Side-chain changes in a minibinder against a purine NTP pyrophosphatase

A tryptophan on a helix of the target, a bacterial non-canonical purine NTP pyrophosphatase, was the landmark of the site studied here. Around it lay a largely nonpolar surface of helices and loops, which a 67-residue minibinder faced with its second and third helices and the loop between them. All complexes were modelled, and the binding outcomes drawn from them are predictions rather than measurements.

Target sequence: MIDRVALVTGNAGKAREYSSLLGVEVTATRLDLVEIQSLDVATVVESKAADAYAKLHRPVLVDDTGLALDAWNGLPGALVAWFLDTVGTQGLLAMAAGVADRGATATTALGYADATGVRVFTGTVHGMLTTEPRGSGGFGYDTIFVPSGSTQTFAEMPSEEKNAISHRRLAADALREALETSAS

Starting binder sequence: MTLKELLILLEKEQVEKIRRSPNYSEEKLRRFQEVWSEMIEKFDAAGVPASEEFFTAFSDKFVEQFL

Each round made a change to the working design, initially the starting binder, and was judged against it.

1. Changing A to I at position 46, in the binder's second helix, was predicted to impair binding severely. The alanine had rested against target W72, whereas with isoleucine the model could not place the binder reliably. There may have been too little room beside the tryptophan for a branched side chain, though no dependable contacts were available to confirm this. The alanine stayed.

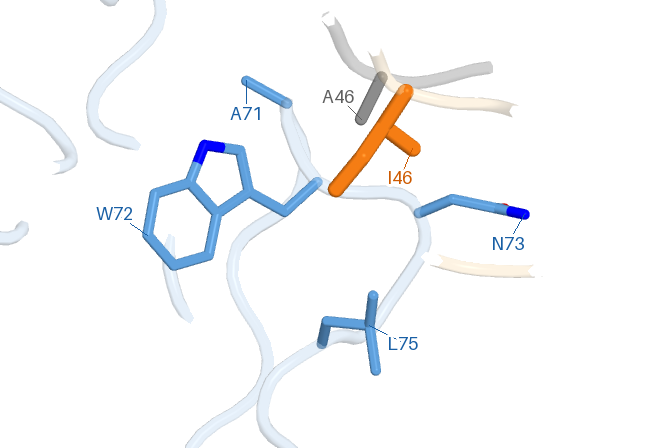
A to I at binder position 46 near target A71, W72, N73 and L75, with the old side chain gray, the new one orange and target residues blue. Each close-up shows one of several predicted models, with close polar atoms joined by dashes; a bond that most other predictions lack is treated as absent in the text.

2. With R to M at position 31, also in the second helix, computed binding was essentially unchanged. The arginine had only grazed target I36, while methionine lay against both I36 and Q37. Extra nonpolar contact with this target loop apparently offered little, and the change was set aside.

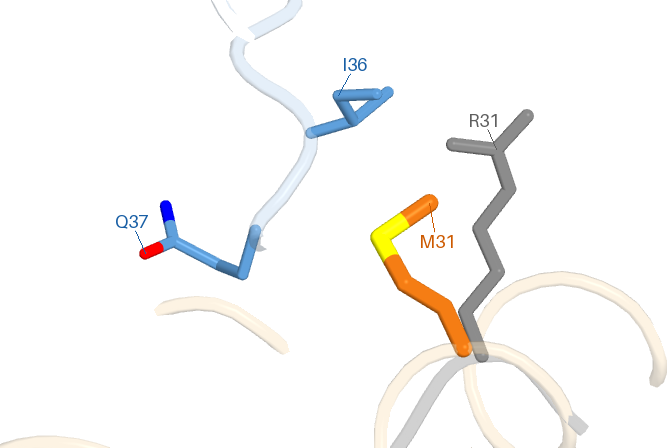
R to M at binder position 31, with target I36 and Q37.

3. The change of P to Y at position 49, in the binder's connecting loop, gave a poorer predicted binder. Proline had sat against target M95, which the larger tyrosine scarcely reached. Binder K42 gained a hydrogen bond to the backbone of target N73, but this evidently did not compensate. Proline, which may also have helped to shape the loop, was retained.

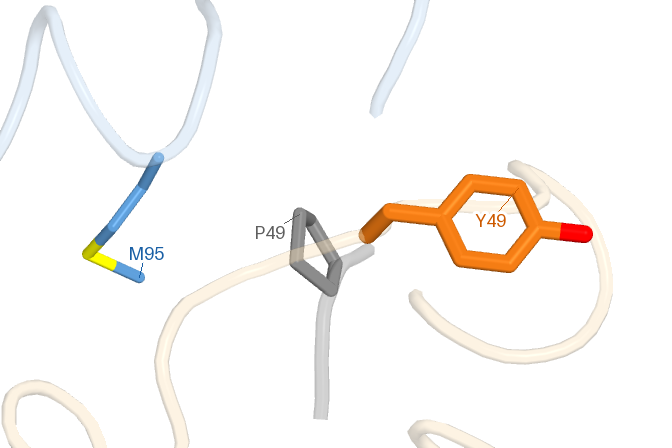
P to Y at binder position 49, beside target M95.

4. Changing R to N at position 31 was predicted to boost binding greatly. In place of arginine's glancing contact with target I36, asparagine settled against target Q37 and hydrogen-bonded to its backbone. Elsewhere, binder V35 reached target L79, binder M39 reached target L75, and binder K42 bonded to the backbone of target N73, although binder K61 lost contact with target W82. Since methionine had also touched Q37 without benefit, the short amide's ability to bond to the loop backbone was the likelier cause. This variant became the working design.

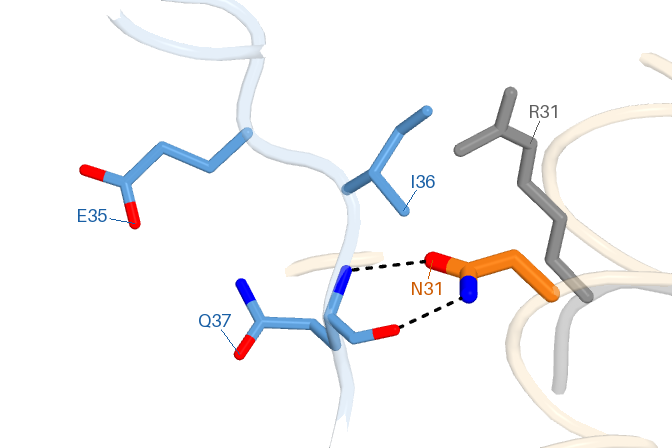
R to N at binder position 31, with target E35, I36 and Q37.

5. Computed binding went down with V in place of K at position 42, in the second helix. The lysine had lain against target L39, N73 and L75, and had formed hydrogen bonds with N73, including one to its backbone. Valine kept only the contact with L75. A long side chain with a nonpolar stem and a polar tip seemed better suited to spanning these target loops, so the lysine remained.

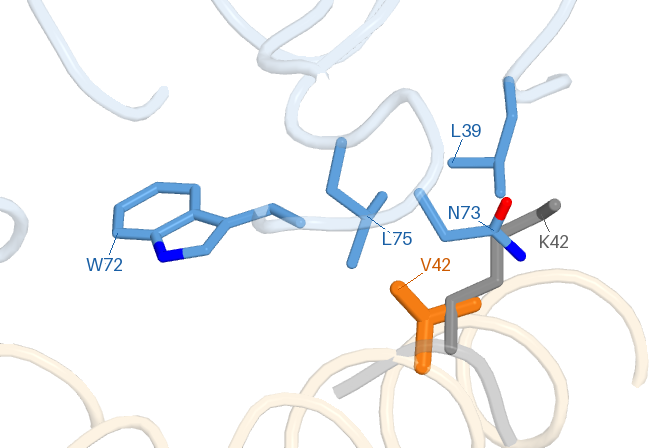
K to V at binder position 42, among target L39, W72, N73 and L75.

6. The change of S to Y at position 51, in the connecting loop, made the design more likely to bind, by the model. Serine had made no consistent contact with the target. Tyrosine leaned on target M95 and hydrogen-bonded to its backbone, probably because it combined reach, a broad ring and a hydroxyl group. It joined N31 in the working design.

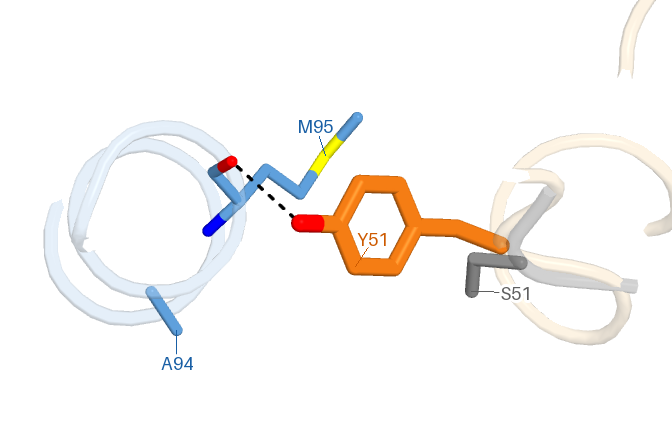
S to Y at binder position 51, near target A94 and M95.

7. Changing A to E at position 45, in the second helix, left predicted binding about where it was. Both residues merely brushed target N73, so the added negative charge appeared to find no partner. The change was not kept.

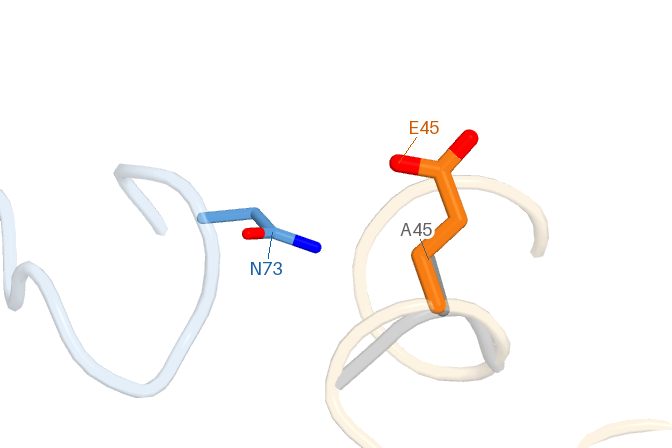
A to E at binder position 45, beside target N73.

8. F to Y at position 58, in the third helix, was predicted to diminish binding. Both rings lay against target W82 and F83, so the contacts did not explain the decline. One possibility was that the hydroxyl sat among nonpolar groups without a hydrogen-bond partner. Phenylalanine was retained.

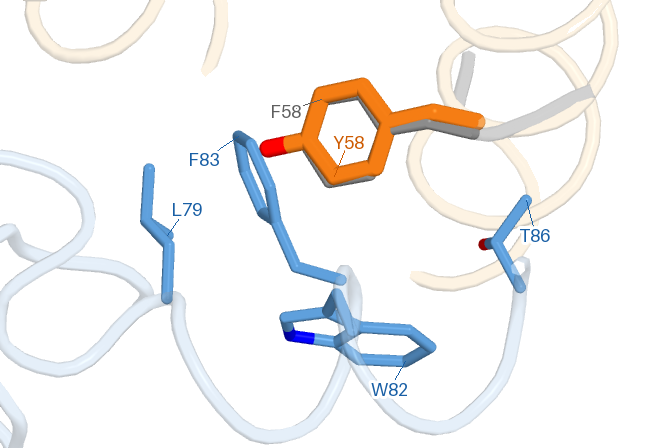
F to Y at binder position 58, with target L79, W82, F83 and T86.

9. With A to Q at position 46, computed binding fell steeply. Glutamine contacted target N73 instead of W72, while binder K42 lost a backbone hydrogen bond with N73 and binder F43 parted from target F83. Together with round 1, this suggested that a larger side chain here, polar or nonpolar, disturbed the seating of the helix. Alanine again stayed.

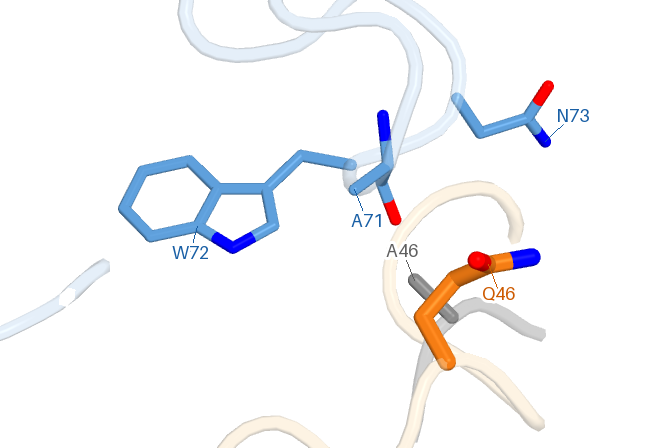
A to Q at binder position 46, near target A71, W72 and N73.

10. The change of F to M at position 43, in the second helix, had no appreciable effect on predicted binding. Methionine met the same target residues as phenylalanine, namely W72, L75 and F83, so nonpolar bulk seemed to matter more than aromaticity. Binder K42 lost its hydrogen bond to the backbone of target N73, which implied that this bond alone was not decisive. The working design kept F43.

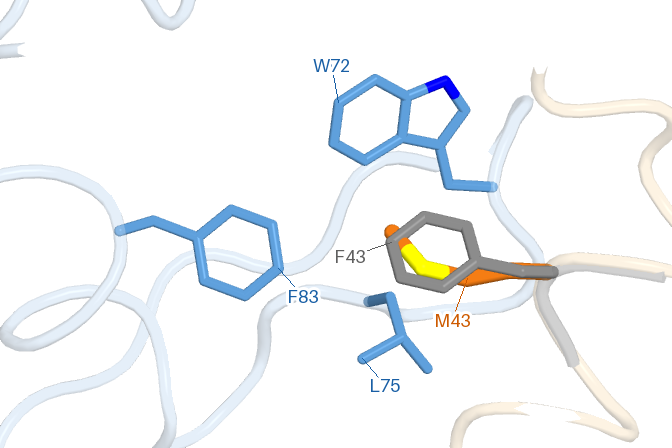
F to M at binder position 43, with target W72, L75 and F83.

11. Changing A to L at position 57, in the third helix, made the design neither more nor less likely to bind, by the model. Leucine made firmer contact with target T86, which alanine had only skimmed. Covering this small, partly polar residue was apparently worth little, and the change was dropped.

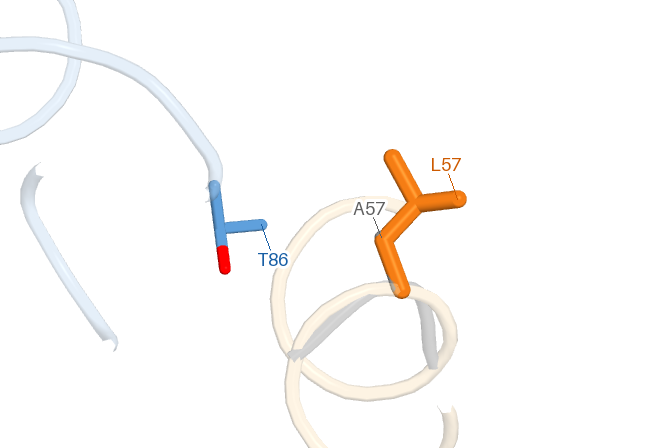
A to L at binder position 57, beside target T86.

12. F to Y at position 54, in the third helix, produced a better predicted binder. Phenylalanine had touched target F83, T86, V87 and M95. Tyrosine kept V87 and M95 but exchanged the others for G91 and A94. Binder F55 now reached target F83, and binder M39 and F58 both reached target L79, while the salt bridge between binder K61 and target D85 was lost. No hydrogen bond was seen for the new hydroxyl, so the gain plausibly came from the shifted ring and a closer nonpolar fit around it. The change was carried forward.

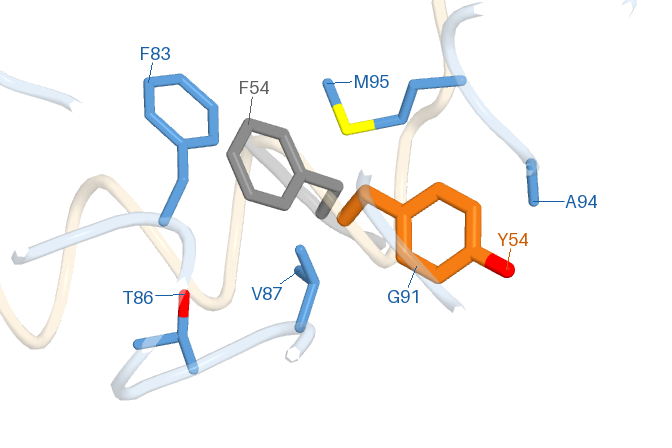
F to Y at binder position 54, among target F83, T86, V87, G91, A94 and M95.

13. The design was less likely to bind, by the model, after the change of F to W at position 58. Tryptophan kept the contacts with target L79, W82 and F83, but binder M39 lost touch with L79. As tyrosine had also fared poorly, this space probably suited a ring no larger or more polar than phenylalanine, which stayed.

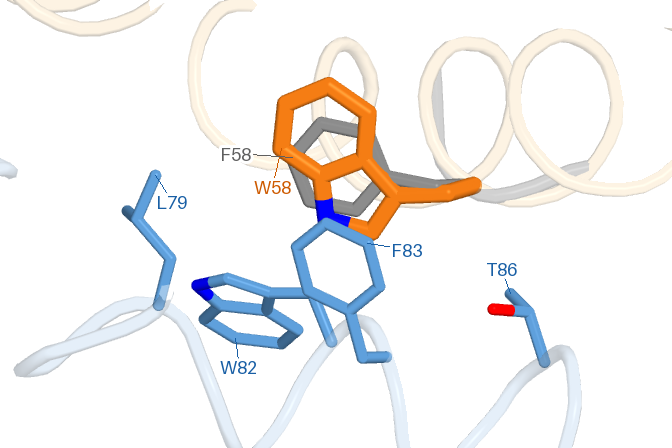
F to W at binder position 58, with target L79, W82, F83 and T86.

14. Changing F to W at position 55, in the third helix, gave a far poorer predicted binder. Either ring contacted target F83 and M95, but with tryptophan both M39 and F58 of the binder came away from target L79. The bulkier ring may have wedged the surfaces apart, and it was not adopted.

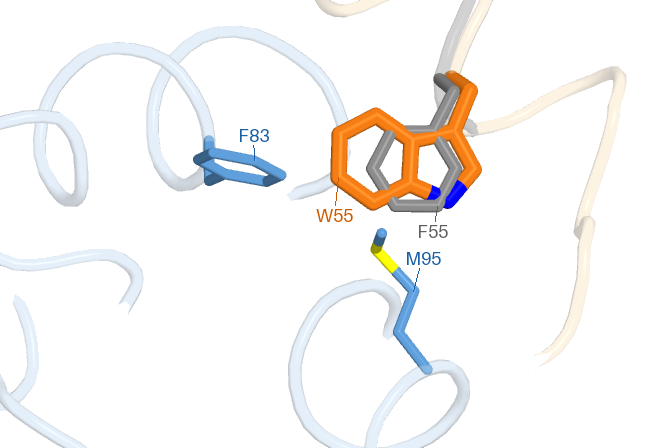
F to W at binder position 55, with target F83 and M95.

15. With A to L at position 45, computed binding held roughly level. Leucine, like alanine and glutamate before it, made only marginal contact with target N73, suggesting that this position lay outside the interface proper. Alanine was kept.

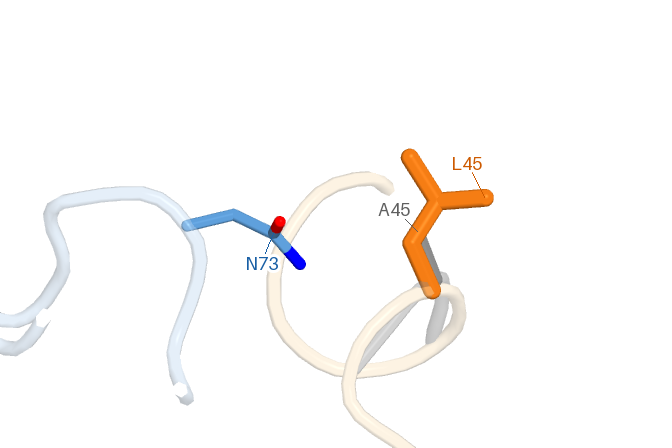
A to L at binder position 45, beside target N73.

The best design overall was that of round 12, which combined R to N at position 31, S to Y at position 51 and F to Y at position 54. It was a far better predicted binder than the starting design, and its interface was modelled with confidence.

Final binder sequence: MTLKELLILLEKEQVEKIRRSPNYSEEKLRNFQEVWSEMIEKFDAAGVPAYEEYFTAFSDKFVEQFL

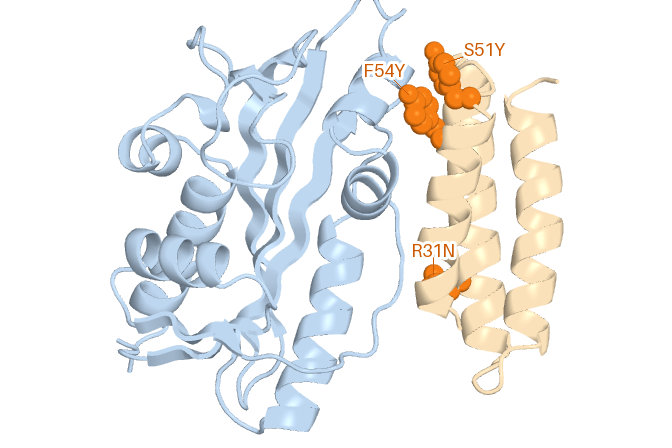
The whole final complex, with the target pale blue, the binder pale orange and the side chains that differ from the start as orange spheres.

For this target, the predictions favored a closely fitted nonpolar core over W72, L75, L79, W82, F83 and M95, supplied by binder M39, F43, F55, F58 and F62. Phenylalanine was preferred at 55 and 58, while methionine served about equally at 43. Around that core, they favored side chains able to bond to the target's backbone, namely asparagine at binder position 31 for target Q37 and tyrosine at 51 for target M95. They also favored tyrosine at 54 against target V87, G91, A94 and M95, a long lysine at 42, proline at 49 and a small alanine at 46 facing target W72. The changes to avoid, by the model, were enlarging 46, 55 or 58, shortening 42 to valine and replacing the loop proline with tyrosine, while larger side chains at 45 and 57 brought no predicted benefit.